Substitutions in a minibinder against ubiquitin-related modifier 1

The target is the ubiquitin-related modifier 1 homolog of Culex quinquefasciatus.

Target sequence: MDDTIDDEVISAGSTITVEFSGGAETLFGGVREHVVPLDGSKIVLLEEMLRWLRDNLLTGDAGLFMQENTVRPGILVMINDTDWDLMGEIDYILQPGDHILFISTLHGG

Starting binder sequence: SLSIEEQIRQQVEAQKPRVVGRYEEVLALSQGDEEAVRQIRDRLDRAPDTFEAHFQQLLAAAQ

Predicted structure:
């Protein structure tokens, strides 16, 4: 875009929302929803988003959220109401405005 | 041999039990968390439409 939207107006389309549920929010300071800047964080793939979350927002034991380069088994990952299995999992290319939901079974204890 | 459409249909049919099975497993373990239960049940209720949309997207990408 050129002259008419040169200012910061387009930044709203350069974010995603990440939500934690089921107890997973306890690993992130008890905060359920987070806005993640895509441009500022250089995040393109969901895998990169997972690493960013680990490095910047995680306050609990990383092993309860991630295993290797993906989520720990037993965590559901939804991309805009769709299970990430259908969207390419860690290789999904994030889109501005996406809502990523993590539902964890950690809370059962 | 199967057409591209038939191959995509078979792929989607194979994905359904894997996805729904995971939802049902996590739902059972989410007892006492009303928001998590609501979120999973909502996706289970919409799953048939989700799989159909997924099929259509795969078919469009193949053409």

All structures and binding effects described here are computed, not measured.

1. The binder takes V to Y at position 19 and Y to F at position 23. In silico, affinity falls far below that of the starting design. Beforehand, in the first helix, V19 rests against target D83, D85 and L86, and Y23 against target L76, M78 and D83. The variant cannot be placed reliably, so crowding at 19 cannot be told apart from hydroxyl loss at 23. The starting design remains the current lead.

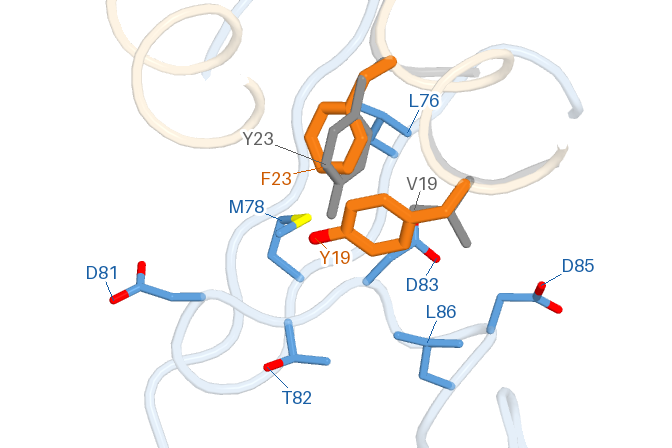
V to Y at position 19 and Y to F at position 23 near target M78, D83 and L86, with old side chains gray, new ones orange and target residues blue. The close-ups each come from a single predicted structure, whose polar contacts are dashed; some don't hold up in repeat predictions, and the text doesn't count them.

2. With V to F at position 26, A to V at position 36 and A to E at position 61, the modelled complex seems more tightly bound. Binder F26 keeps valine's contacts with target L76 and T105 and also reaches G74 and I75. In the second helix, V36 settles against target I103, which alanine only grazed. Position 61 has no lasting target contact either way. Added hydrophobic packing may help, but no substitution is isolated. This variant becomes the current lead.

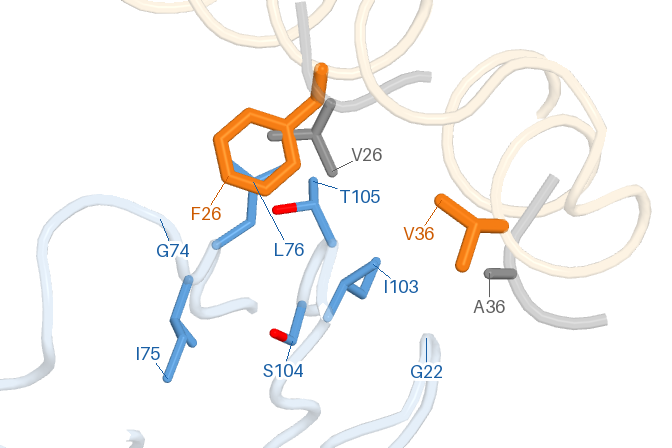
V to F at position 26 and A to V at position 36 near target G74, L76, I103 and T105.

3. For F to V at position 26 and V to A at position 36, the call is that predicted binding is flat. Binder position 26 withdraws from target G74 and I75, and position 36 loosens against target I103. Only E61 separates this variant from the start, which casts doubt on extra packing as the source of the earlier gain. The current lead is kept.

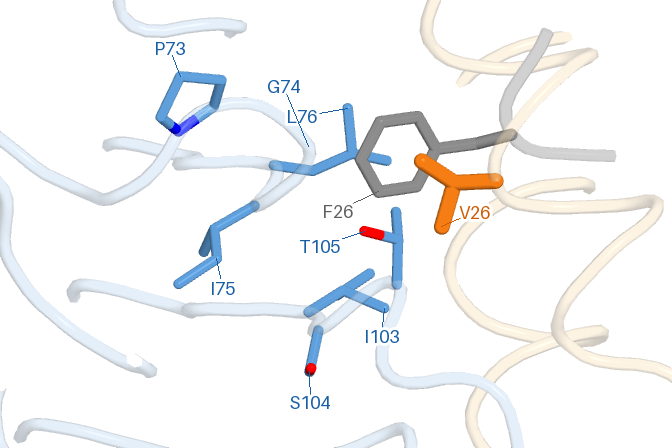
F to V at position 26 near target G74, I75, L76 and T105.

4. Next come F to Q at position 26 and F to L at position 51. Predicted call: binding is greatly reduced. Of the ring's target partners, polar Q26 retains only L76, while binder L51 just brushes target L86, where F51 sat firmly. Weakening both hydrophobic patches plausibly contributes. Neither substitution is kept.

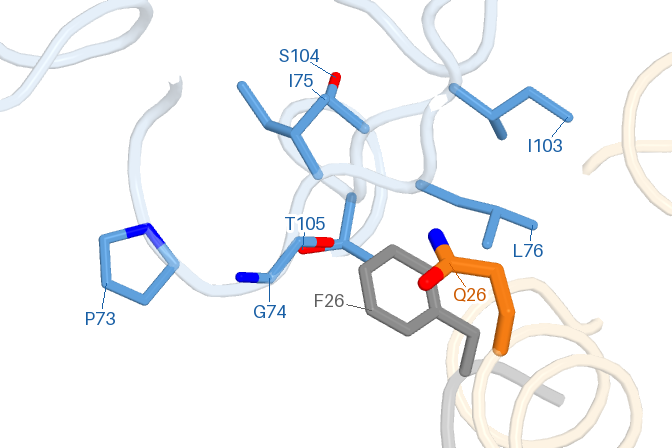
F to Q at position 26 near target I75, L76 and T105.

5. This variant carries R to K at position 18, F to R at position 26 and V to Y at position 36. Its computed affinity drops far below the current lead's. The substitutions alter binder R18's salt bridge to target D85, put a charge beside target L76 and add bulk by target I103. No dependable bound structure emerges to show which matters, and all are dropped.

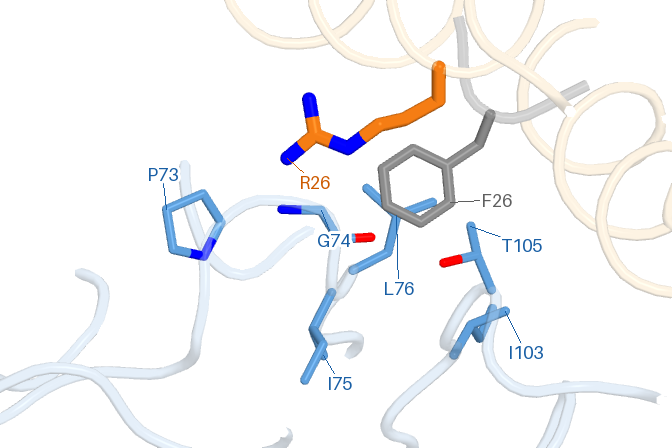
F to R at position 26 near target G74, L76 and T105.

6. With F to G at position 26 and F to V at position 51, the modelled complex seems slightly more loosely bound. Binder G26 only skims target T105, and binder V51 hardly reaches target L86. Binder Q15 gains a hydrogen bond to the backbone of target D85, but the contacts do not clearly explain why these deeper cuts cost less than those in variant 4. The current lead stands.

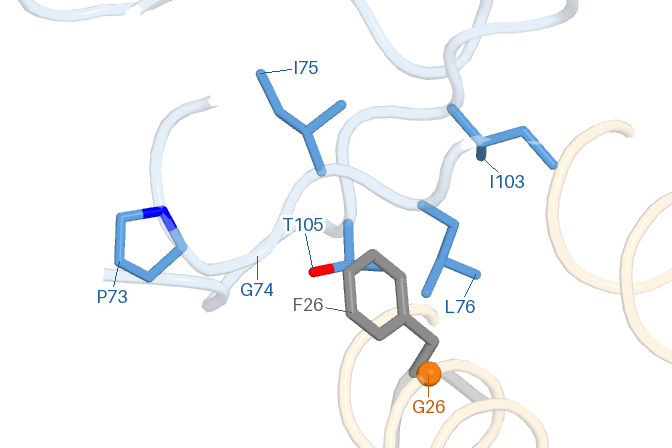
F to G at position 26 near target I75, L76 and T105.

7. The call for H to L at position 54 is that predicted binding is sharply down. Both side chains lie against target L86 from the binder's second helix, so that contact does not explain the drop. Histidine's flat ring or polarity may supply something leucine lacks. H54 stays.

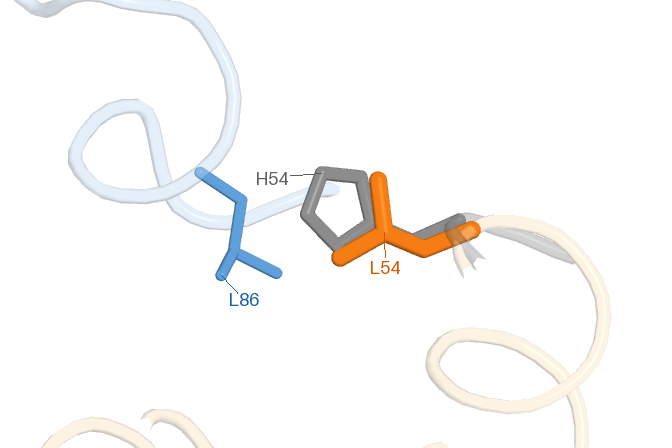
H to L at position 54 beside target L86.

8. Next are Y to W at position 23, L to R at position 29 and R to H at position 43. Predicted call: binding is reduced. Binder W23 keeps tyrosine's partners and hydrogen-bonds to target D83. Binder R29 loses leucine's packing against target T105, and binder H43 still meets target M78 but forms no salt bridge to D81. Either loss could be responsible, as could tryptophan's bulk. The variant is set aside.

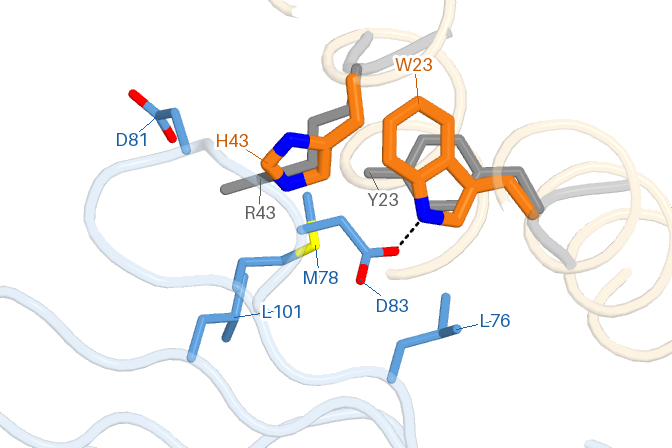
Y to W at position 23 and R to H at position 43 near target L76, M78, D81 and D83.

9. The substitution is V to S at position 36. In silico, affinity is on par with the current lead. Binder S36 gives up packing against target I103 and hydrogen-bonds to target S21 and the G22 backbone. Polar and nonpolar partners sit side by side here, apparently allowing an even trade. V36 is retained.

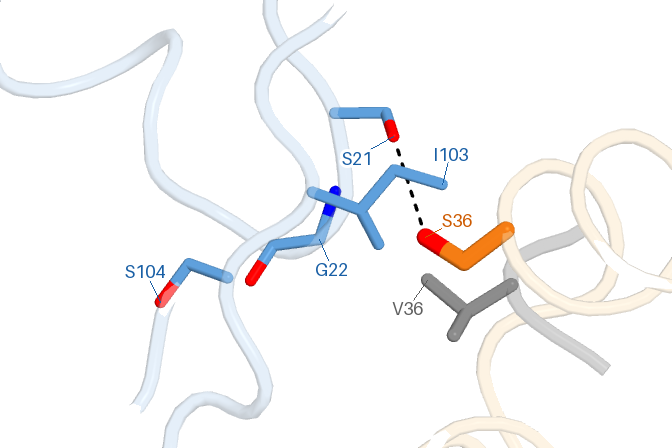
V to S at position 36 near target S21, G22 and I103.

10. With F to V at position 26 and E to I at position 35, the modelled complex seems more tightly bound. Binder V26 still covers target L76 and T105. Binder I35 forfeits glutamate's salt bridge to target R32 and makes only glancing contact with target S21 and R32. In the starting design, binder E35 sits near target E19, so relief of charge repulsion may contribute, and binder Q39 does regain its hydrogen bond to that residue. Neither substitution is tested alone, and both enter the current lead.

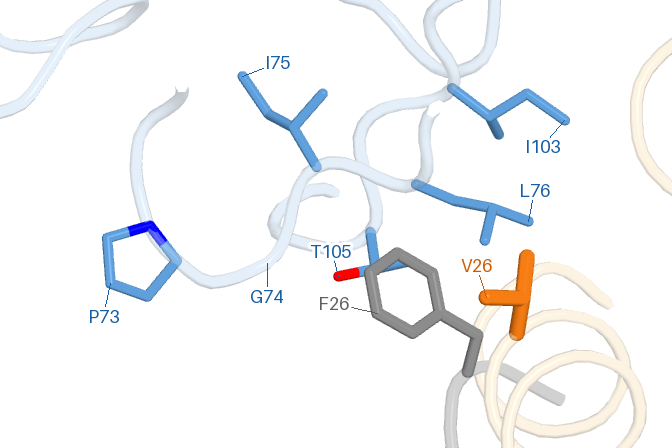
F to V at position 26 near target G74, I75, L76 and T105.

11. For Y to K at position 23, D to N at position 33 and I to Y at position 35, predicted binding is far down. In the current lead, Y23 lies against target M78 and D83 and hydrogen-bonds to the latter's backbone, while binder I35 and loop residue D33 scarcely meet the target. Losing the ring at 23 is a plausible cause, but the variant's placement is too uncertain to tell. Nothing carries forward.

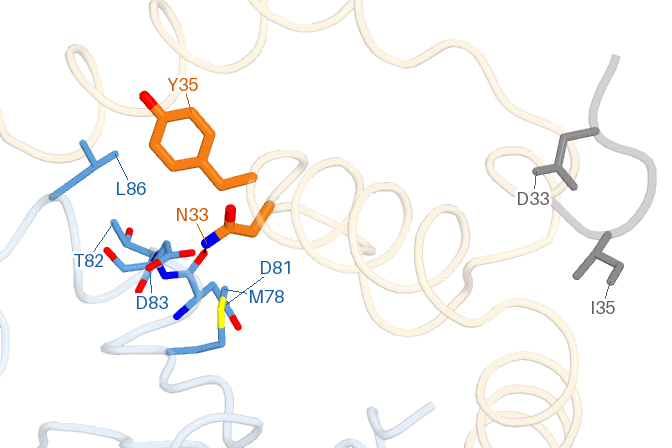
D to N at position 33 and I to Y at position 35, with the old binder overlaid on the new pose, near target M78, D81, D83 and L86.

12. Next is V to H at position 36. Predicted call: binding is greatly reduced. Binder V36 nestles against target S21 and I103, whereas the histidine variant finds no trustworthy docking arrangement. Polarity alone is an unlikely reason, since serine is tolerated, so the imidazole's particular geometry may fit poorly. V36 stays.

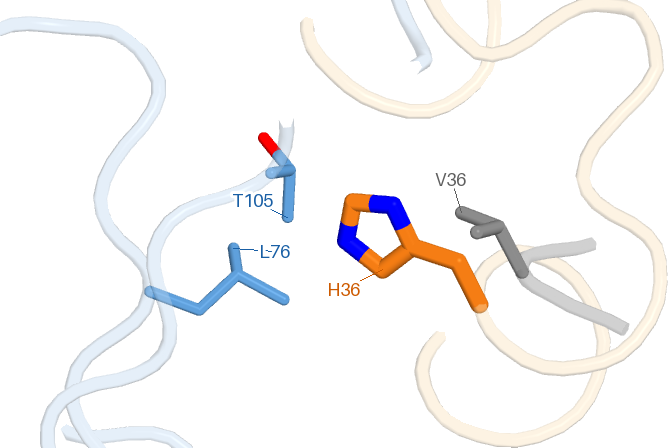
V to H at position 36, with the old binder overlaid on the new pose, near target L76 and T105.

13. This variant pairs V to Y at position 36 with R to W at position 43. Its computed affinity roughly matches the current lead's. Binder Y36 contacts target G22, I103 and T105. Binder W43 keeps target M78 and exchanges the D81 salt bridge for target L101 and I103. The binder shifts, perhaps making room for both rings, so size alone does not exclude a residue from position 36. The current lead is unchanged.

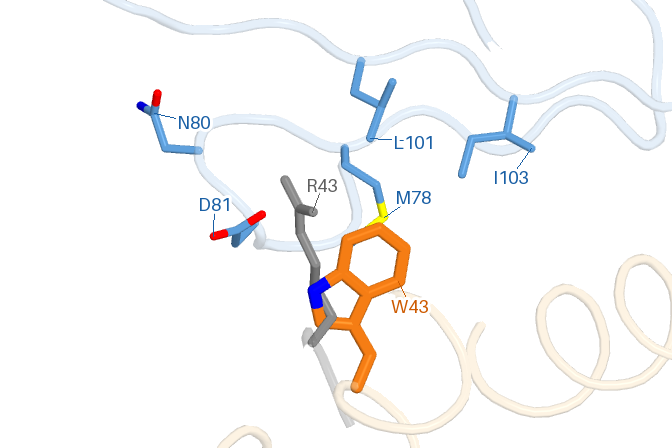
R to W at position 43 near target M78, D81, L101 and I103.

14. With R to F at position 43, the modelled complex seems more tightly bound. Arginine lies along target M78 and forms a salt bridge with D81, while phenylalanine rests on target M78 and D83. Binder Y23 also moves its hydrogen bond from the backbone of target D83 to the side chain. An aromatic ring against methionine's nonpolar side chain appears to outweigh the lost charge pair. This variant becomes the current lead.

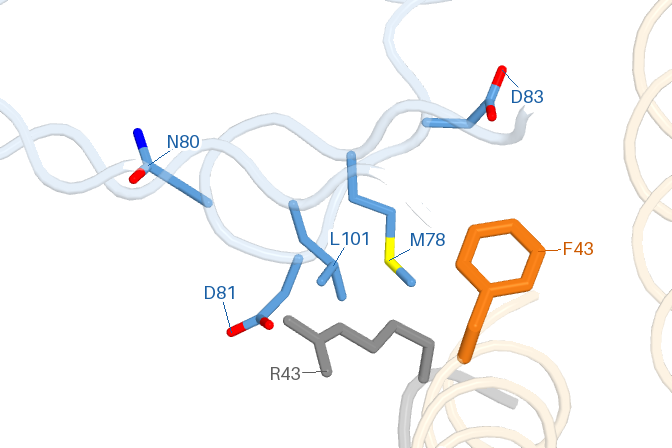
R to F at position 43 near target M78, D81 and D83.

15. The call for E to A at position 25, I to E at position 35 and H to Y at position 54 is that predicted binding is flat. Binder position 25 has no persistent target contact in either form. Binder E35 replaces packing against target R32 with a like charge near target E19, and binder Y54 keeps contact with target L86. Any repulsion is apparently small or offset by the other substitutions. The current lead is retained.

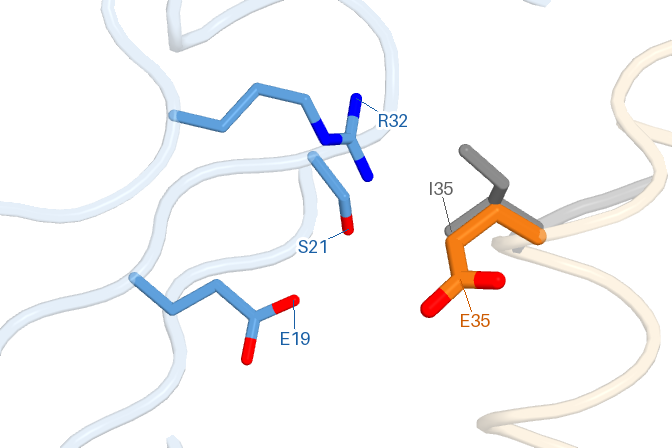
I to E at position 35 near target E19, S21 and R32.

The best design overall is variant 14, predicted to bind far better than the start. It carries E to I at position 35, A to V at position 36, R to F at position 43 and A to E at position 61.

Final binder sequence: SLSIEEQIRQQVEAQKPRVVGRYEEVLALSQGDEIVVRQIRDFLDRAPDTFEAHFQQLLAEAQ

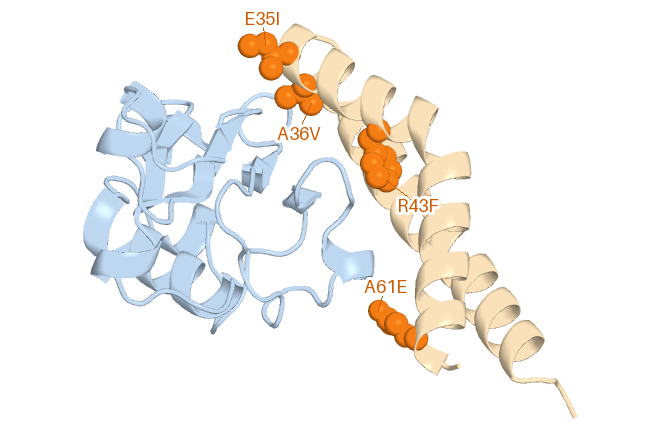
The whole final complex, with the target pale blue, the binder pale orange and side chains that differ from the start as orange spheres.

The predictions favor a binder that covers the target's hydrophobic strand residues: Y23 and F43 around target M78, V26 over target L76, and V36 against target I103. Phenylalanine at 43 is the only gain traced to a single substitution. Position 26 accepts valine or phenylalanine, position 36 accepts serine as well as valine, and isoleucine at 35 is a tentative preference. Target L86 appears to suit rings, with binder F51 and histidine, or possibly tyrosine, at 54.

Around this packing, the favored model keeps polar partners: binder Q15 and R18 for target D85, binder Q39 for target E19 and S21, and binder R22 and R46 for the target backbone at I75 and D81. Compact binder V19 fits against target D83 and D85.

The predictions most directly disfavor leucine at binder position 54 and histidine at 36. With less certainty, because these come alongside other substitutions, they also discourage tyrosine at 19, replacing Y23, glutamine or arginine at 26, and shrinking F51.